The target is an acetyltransferase from Pseudomonadota.

Target sequence: MWITIAPFVTIMKIVLLNAATFPIYRSGLASLLIDAVTYGASVGYNTHTLSQEEAEGYFHSLRPAIEREALLLWIARDEIGIIGTIQLVLCQKPNGLNRAEIQKLLVHSRSRRTGIGHKLIIAAENTAVQLRRGLIYLDTQSGSSAESFYRAQGYRYVGEIPDYACTPNGNYHPTAIYFKRLFTVVQPHTAIQN

Starting nanobody sequence, numbered sequentially: QWQLVESGGGLVQAGGSLRLSCTASGFTISNFVMGWYRQTAGNEREWVAWISVSGRTTYADSVKGRFTISRDNAKNTVYLQMNSLKPEDTAVYYCAAEEFEEGVDNDNLYWGQGTPVTVSS

Folding the sequences together gives this model.
Amino acid sequence: MWITIAPFVTIMKIVLLNAATFPIYRSGLASLLIDAVTYGASVGYNTHTLSQEEAEGYFHSLRPAIEREALLLWIARDEIGIIGTIQLVLCQKPNGLNRAEIQKLLVHSRSRRTGIGHKLIIAAENTAVQLRRGLIYLDTQSGSSAESFYRAQGYRYVGEIPDYACTPNGNYHPTAIYFKRLFTVVQPHTAIQN
Amino acid sequence: QWQLVESGGGLVQAGGSLRLSCTASGFTISNFVMGWYRQTAGNEREWVAWISVSGRTTYADSVKGRFTISRDNAKNTVYLQMNSLKPEDTAVYYCAAEEFEEGVDNDNLYWGQGTPVTVSS
């Protein structure tokens, strides 16, 4: 007779933060960003060194946009910490209320290859649908593994912008632009009647 | 009627120690992720430490090596041992319980009332 012990399943949840809850997680998000920079992610830093204070400062700077709901930020956590994040920037231009941009999709190095990136994108896309944002776009470093990831999520390549971002070695690299149309948004005519 | 009550706060000299307790009533903590948080005057509440259902711990960088979170499910209590205290640790300390279920939602933590800690220089 064999007694089989089922593998211990680590429960993960994805939470949309708001202005009240975002500060609670700022230090954990900063640690996640530092992990990403340490592992060479192209996240807007051109050095290998990112202090806790600098990383917390970046996330603190997002607070006004989160408060006015122009930027939505999710975290993924397991029972012991923050293992991923994604940002969805909602276009505020009157002629662009149909679109949003994915930014700062990060997965902690300890949780790579666990499907967290996919779950984070799904959460952002589902909310985009609820907010009637039928067009999602992003850019990512050309030639990076992120391109394969986004293509697997149904994102389509548009083109490349050369010399877009500097890496720590001082060289500029192109960015690849992707989009996904979740649905076609039809705006009512906005002529005002009382 | 569930409740979380923090205790053990007070005034302490820099370099000193305090042990905070958080006791639950109306529910058992055994299935909850438990955490300690703090709020300094004029600032927003920040995370300090988590302890999982199985007892794994994670700490904010500002307290690593100085603070220890623990749980005693039999006493329905979570502790925060705070050593080598600094004036920067002055805050109201809050305990919170989190029911951890897989999913996508806007979860909120269930909070205690807080216990004040003052570290004098």

All structures and effects on binding described here are computed predictions, not laboratory measurements.

## Design 1: D105V

According to the model, D105V probably lowers affinity sharply. In the starting binder, D105 of CDR3 forms main-chain hydrogen bonds with target I14 and L16, whereas the variant cannot be placed reliably on the target. Valine has the same main-chain groups, so these contacts do not explain the loss.

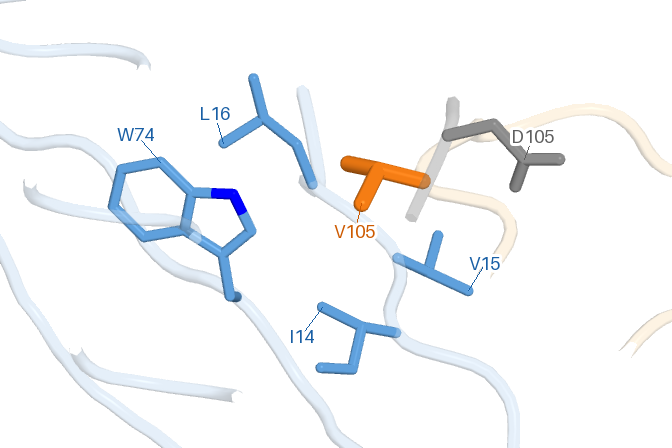
D105V beside target I14, V15, L16 and W74, with the old side chain in gray, the new one in orange and target residues in blue. Only one of the repeated predictions is pictured each time, with dashes for its possible hydrogen bonds; the text follows the consensus of the predictions, so the two can differ.

## Design 2: E102V

Modelled with the target, E102V appears to be a much weaker binder. Binder E102 forms a salt bridge with K119 on a target helix. Valine cannot supply that charge, which may be why no dependable complex emerges.

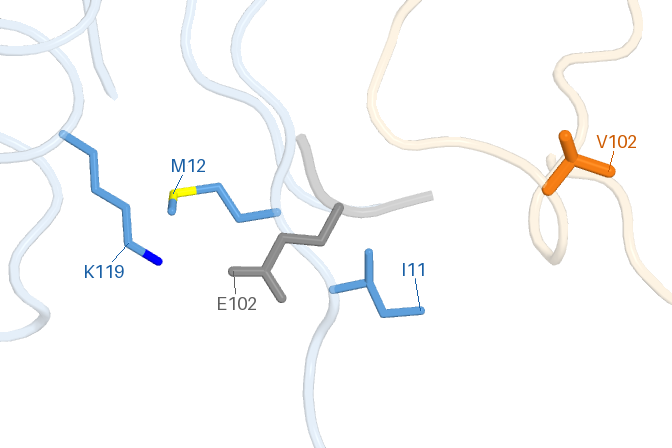
E102V laid onto the earlier pose, near target I11, M12 and K119.

## Design 3: T58N

T58N is predicted to enhance affinity and becomes the running best. At this CDR2 position, threonine and asparagine each rest against target I80 and hydrogen-bond to its backbone. The amide may offer better bonding geometry, but the contacts themselves show no reason for the gain.

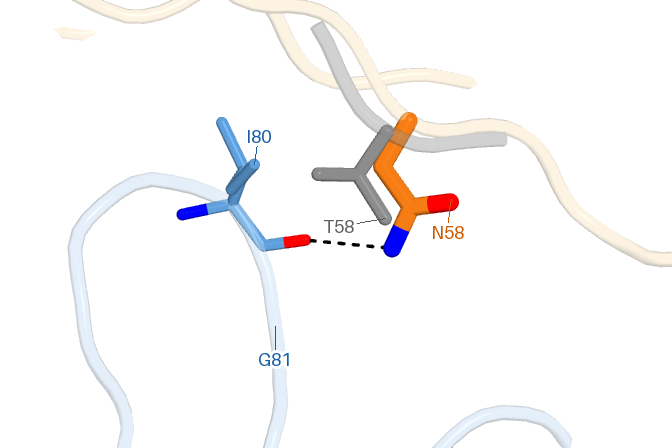
T58N beside target I80 and G81.

## Design 4: E98M

If E98M is added to the T58N binder, binding is expected to weaken greatly. E98, in CDR3, forms salt bridges with K13 and R77 on the target's strands, while the methionine variant has no well-defined binding mode. A neutral side chain presumably leaves these positive charges uncompensated.

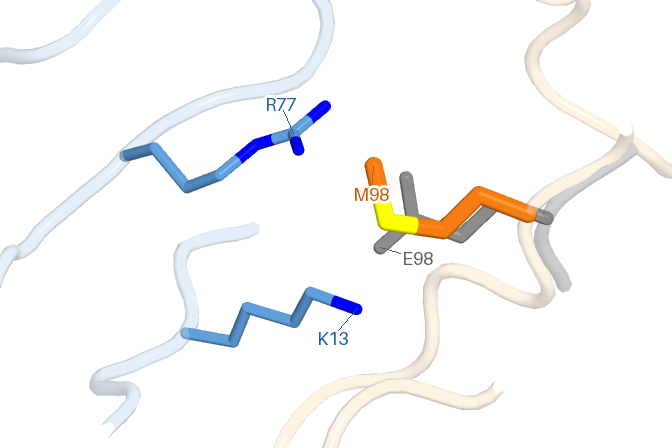
E98M laid onto the earlier pose, with target K13 and R77.

## Design 5: D105V

With D105V in place alongside T58N, the binder falls far below the running best in the prediction. Here D105 pairs with the backbone of target I14, and the valine variant again lacks a reliable placement. That backbone contact does not account for the result.

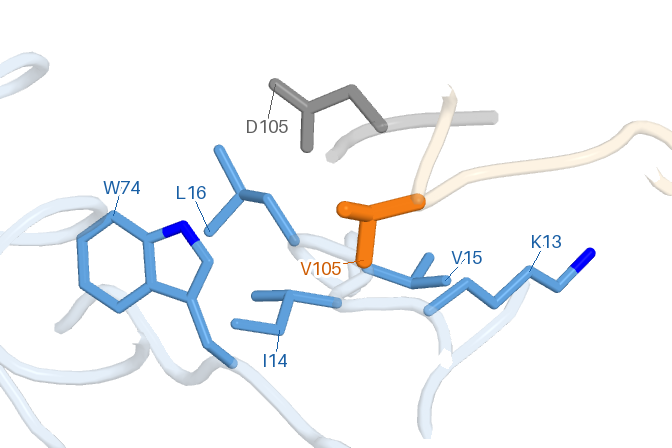
D105V laid onto the earlier pose, near target K13 to L16 and W74.

## Design 6: F100L

F100L is computed to bind much more loosely than the running best. F100, in CDR3, lies against target I11, M12, K13, R77, D78 and E79, spanning separate stretches of the chain. The variant's position is uncertain, and leucine may be too small to cover this surface.

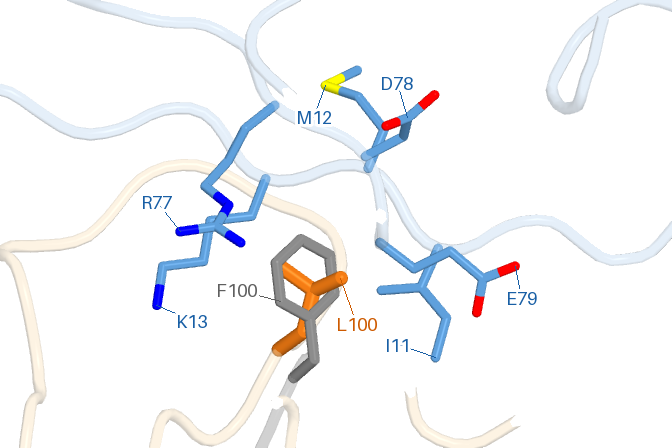
F100L among target I11 to K13 and R77 to E79.

## Design 7: W50Q

The model indicates that W50Q probably causes a large drop in affinity. The CDR2 tryptophan contacts target Y25, R77, I80 and G81, and no convincing complex is obtained with glutamine. A smaller, polar side chain seems a poor substitute for the broad indole ring.

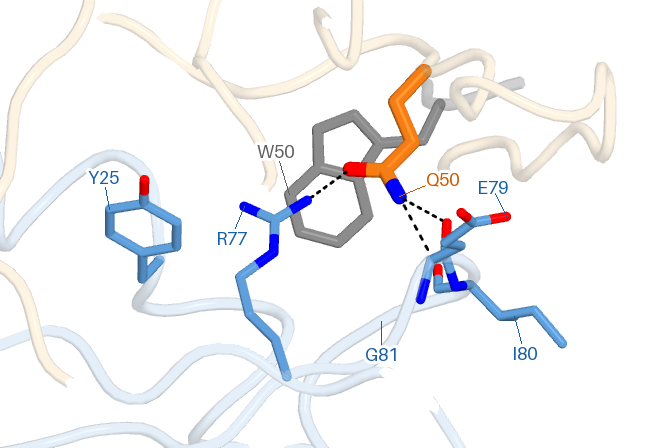
W50Q with target Y25, R77, E79, I80 and G81.

## Design 8: G103D

The modelled G103D variant appears to bind far more weakly. Binder G103 hydrogen-bonds to target I14, backbone to backbone, whereas the aspartate variant has no trustworthy pose. Glycine may permit a close approach or a loop conformation that a side chain hinders.

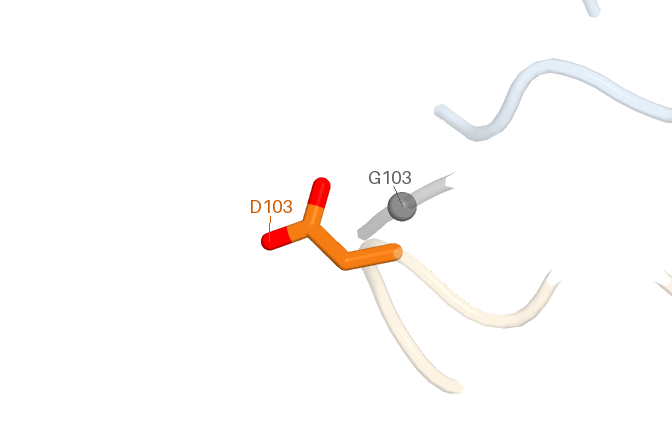
G103D, with no target residue near enough to be drawn.

## Design 9: E102V

On the T58N background, E102V is predicted to be strongly affinity-lowering. The change again removes the charged partner of target K119 and leaves the binder's placement unresolved. The repeat supports a role for this salt bridge.

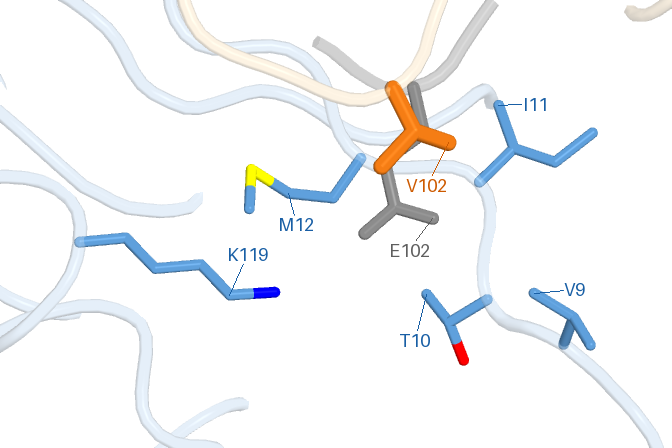
E102V near target V9 to M12 and K119.

## Design 10: V33R

Introducing V33R is expected to weaken binding severely. V33, in CDR1, sits against target E79, but the arginine variant cannot be positioned with confidence. Although arginine complements glutamate in charge, it may be too bulky for the space that valine occupies.

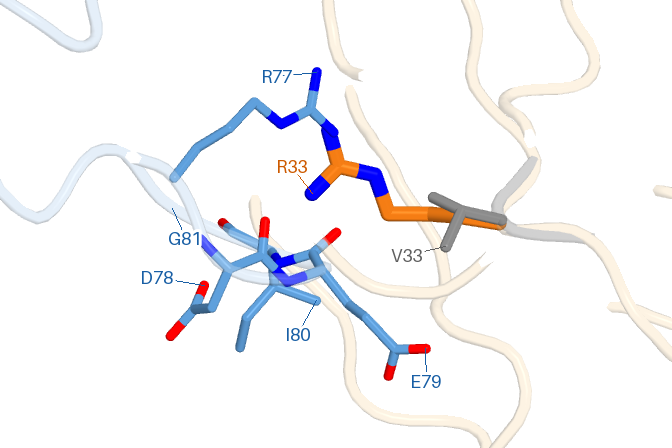
V33R laid onto the earlier pose, beside target R77 to G81.

## Design 11: V53R

With V53R in place, the binder is predicted to outperform the running best. V53, in CDR2, only grazes target E79, whereas R53 makes a salt bridge and a backbone hydrogen bond with it. The long, positive side chain probably helps by reaching this acidic loop residue from a position with room for it. V53R/T58N is carried forward.

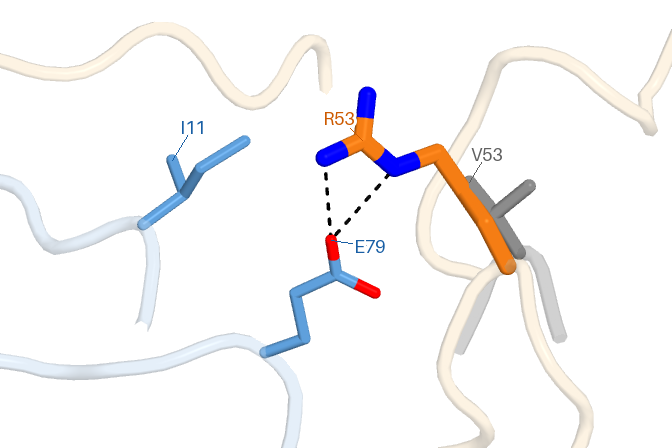
V53R with target I11 and E79.

## Design 12: G103V

G103V is computed to be a far looser binder than the new running best. There, G103 forms main-chain hydrogen bonds with target M12 and I14, while V103 merely brushes K13 and I14. The pose shifts, and although binder R56 is no longer near the like-charged target R110, any relief appears insufficient. Together with G103D, this suggests that the backbone pairing needs glycine.

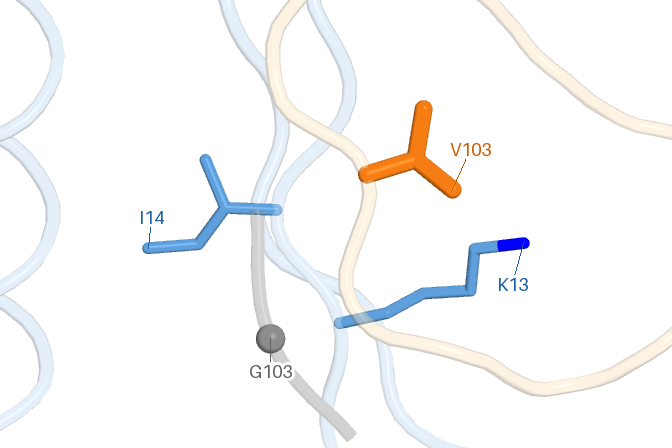
G103V near target K13 and I14, with the old binder laid onto the new pose.

## Design 13: F100L

According to the model, F100L probably reduces affinity greatly on the V53R/T58N background too. Leucine stays in contact with target I11, K13 and E79 but loses M12, R77 and D78. Binder R53 gains packing against E79, and binder E102 gains a hydrogen bond to the M12 backbone, yet these apparently cannot replace the ring's coverage.

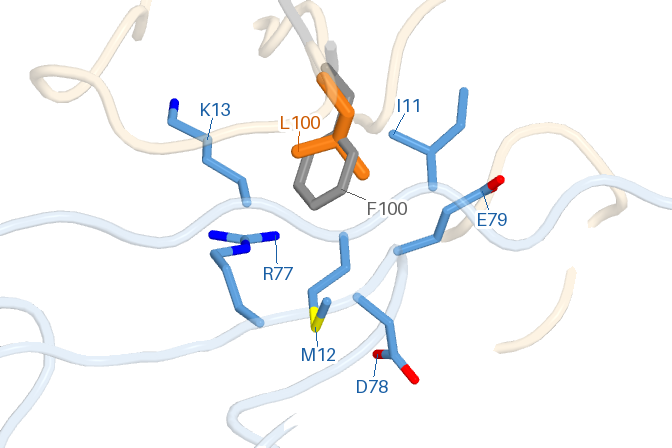
F100L among target I11 to K13 and R77 to E79.

## Design 14: E98D

In the modelled complex, E98D appears to bind much more weakly. Aspartate keeps the salt bridges to target K13 and R77, but the binder moves. Its E102 loses target K119, and its G103 and D105 lose their backbone bonds to target I14. The shorter side chain may preserve its own contacts only by pulling CDR3 out of alignment.

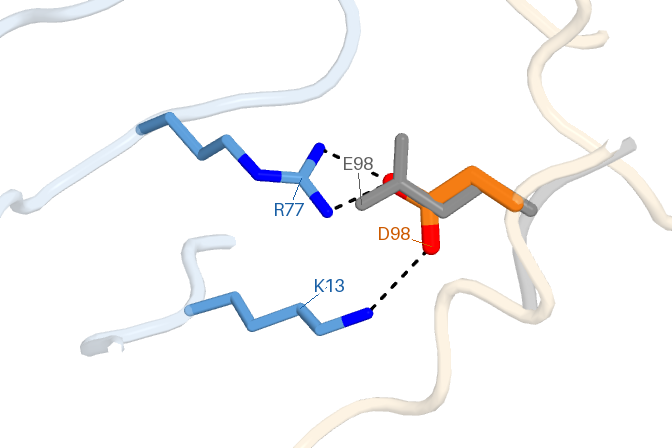
E98D with target K13 and R77.

## Design 15: E98R

E98R is predicted to lower affinity by a wide margin. It replaces the acidic partner of target K13 and R77 with another positive charge, and no reliable complex results. Repulsion is a plausible cause, in addition to the lost salt bridges.

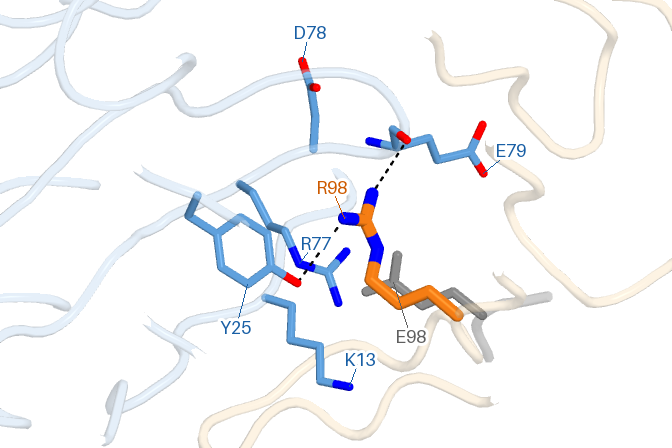
E98R near target K13, Y25 and R77 to E79.

## Design 16: F100Y

If F100Y is introduced, binding is expected to weaken greatly. Phenylalanine fits against target I11 to K13 and R77 to E79, while the tyrosine variant has no settled pose. The added hydroxyl may crowd the site or be costly to bury, so an aromatic ring alone does not seem sufficient.

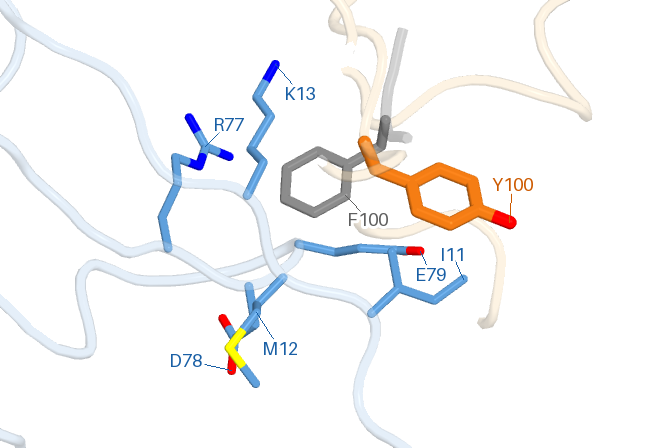
F100Y laid onto the earlier pose, among target I11 to K13 and R77 to E79.

## Design 17: N58Y

With N58Y, the binder is predicted to fall well short of the running best. Tyrosine still touches target I80 but lacks the hydrogen bond to its backbone that threonine and asparagine make. Elsewhere, binder R53 and E98 gain packing against target E79 and K13, respectively, and binder R56 is no longer close to target R110. The missing bond or the added bulk probably outweighs these gains.

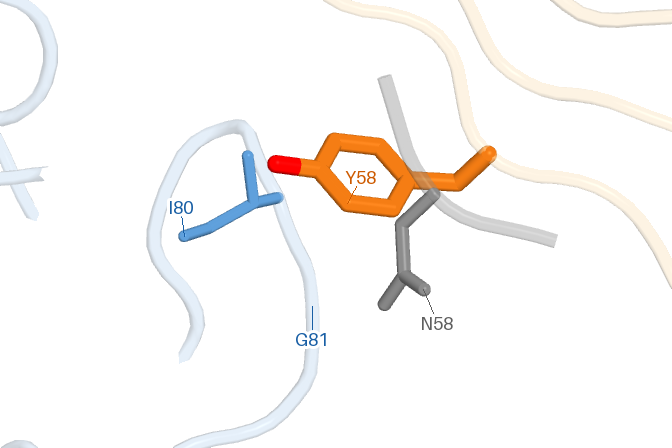
N58Y beside target I80 and G81.

## Design 18: D105V

Added to V53R/T58N, D105V is computed to bind more tightly than the running best and is kept. V105 retains the main-chain bond to target I14 and adds packing against K13. Binder D107 gains a salt bridge to K13, and binder E102 a hydrogen bond to the backbone of target M12, which together with that packing may explain the improvement.

The same change fares far worse in designs 1 and 5, and only R53 distinguishes this sequence from design 5. R53 may anchor the binder well enough for valine to help, although the contacts do not establish this.

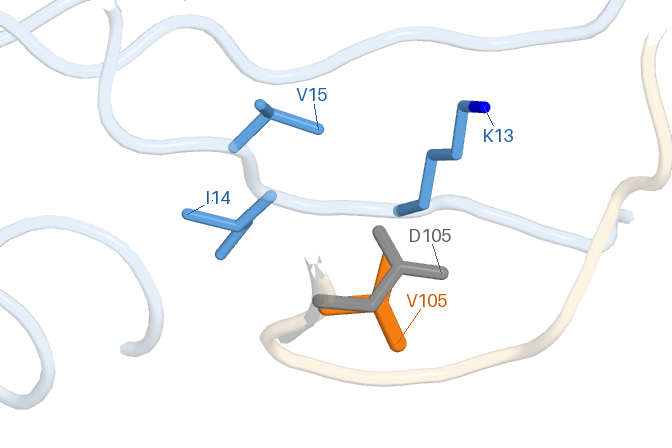
D105V with target K13, I14 and V15.

## The resulting binder

The best design overall is design 18, V53R/T58N/D105V. It is predicted to bind far better than the starting nanobody, and its interface is modelled with confidence.

Its sequence: QWQLVESGGGLVQAGGSLRLSCTASGFTISNFVMGWYRQTAGNEREWVAWISRSGRTNYADSVKGRFTISRDNAKNTVYLQMNSLKPEDTAVYYCAAEEFEEGVVNDNLYWGQGTPVTVSS

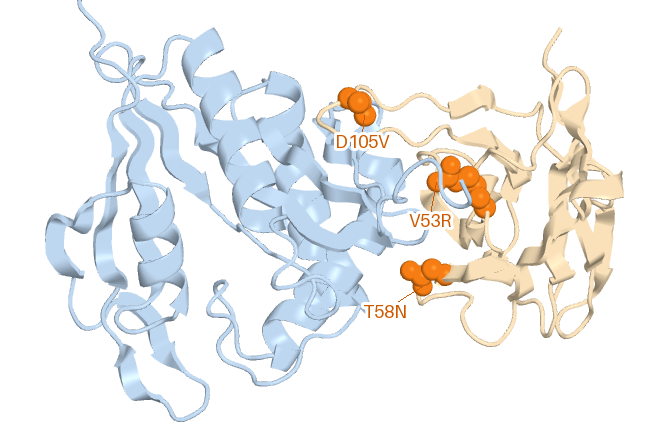
The whole V53R/T58N/D105V complex, with the target in pale blue, the binder in pale orange and the changed side chains as orange spheres.

## What the target wants from a binder

The predictions favor a CDR3 that pairs its backbone with target M12 and I14 and presents acidic side chains to the nearby positive charges. Binder position 98 prefers glutamate, whose charge and length both appear to matter at target K13 and R77. Position 102 likewise prefers glutamate, facing target K119. Phenylalanine is favored at 100 and glycine at 103. Valine at 105 is favored only in the background containing R53 and N58.

Around the target loop at E79 and I80, the predictions favor a compact valine at binder position 33, a broad tryptophan at 50, an arginine at 53 to reach E79, and an asparagine at 58 to bond with the I80 backbone. Binder framework residues Y37, W47 and W111 surround target I24, and binder E44 pairs with target R63, but no design tests these positions.

The changes to avoid, on these predictions, are removing the charge at binder position 98 or 102, shortening or reversing the acid at 98, replacing the rings at 50 or 100, adding a side chain at 103, and placing a bulky residue at 33 or 58. Even conservative changes such as E98D and F100Y carry a large predicted cost. Charge complementarity also depends on position, since arginine near target E79 is favored at 53 and strongly disfavored at 33.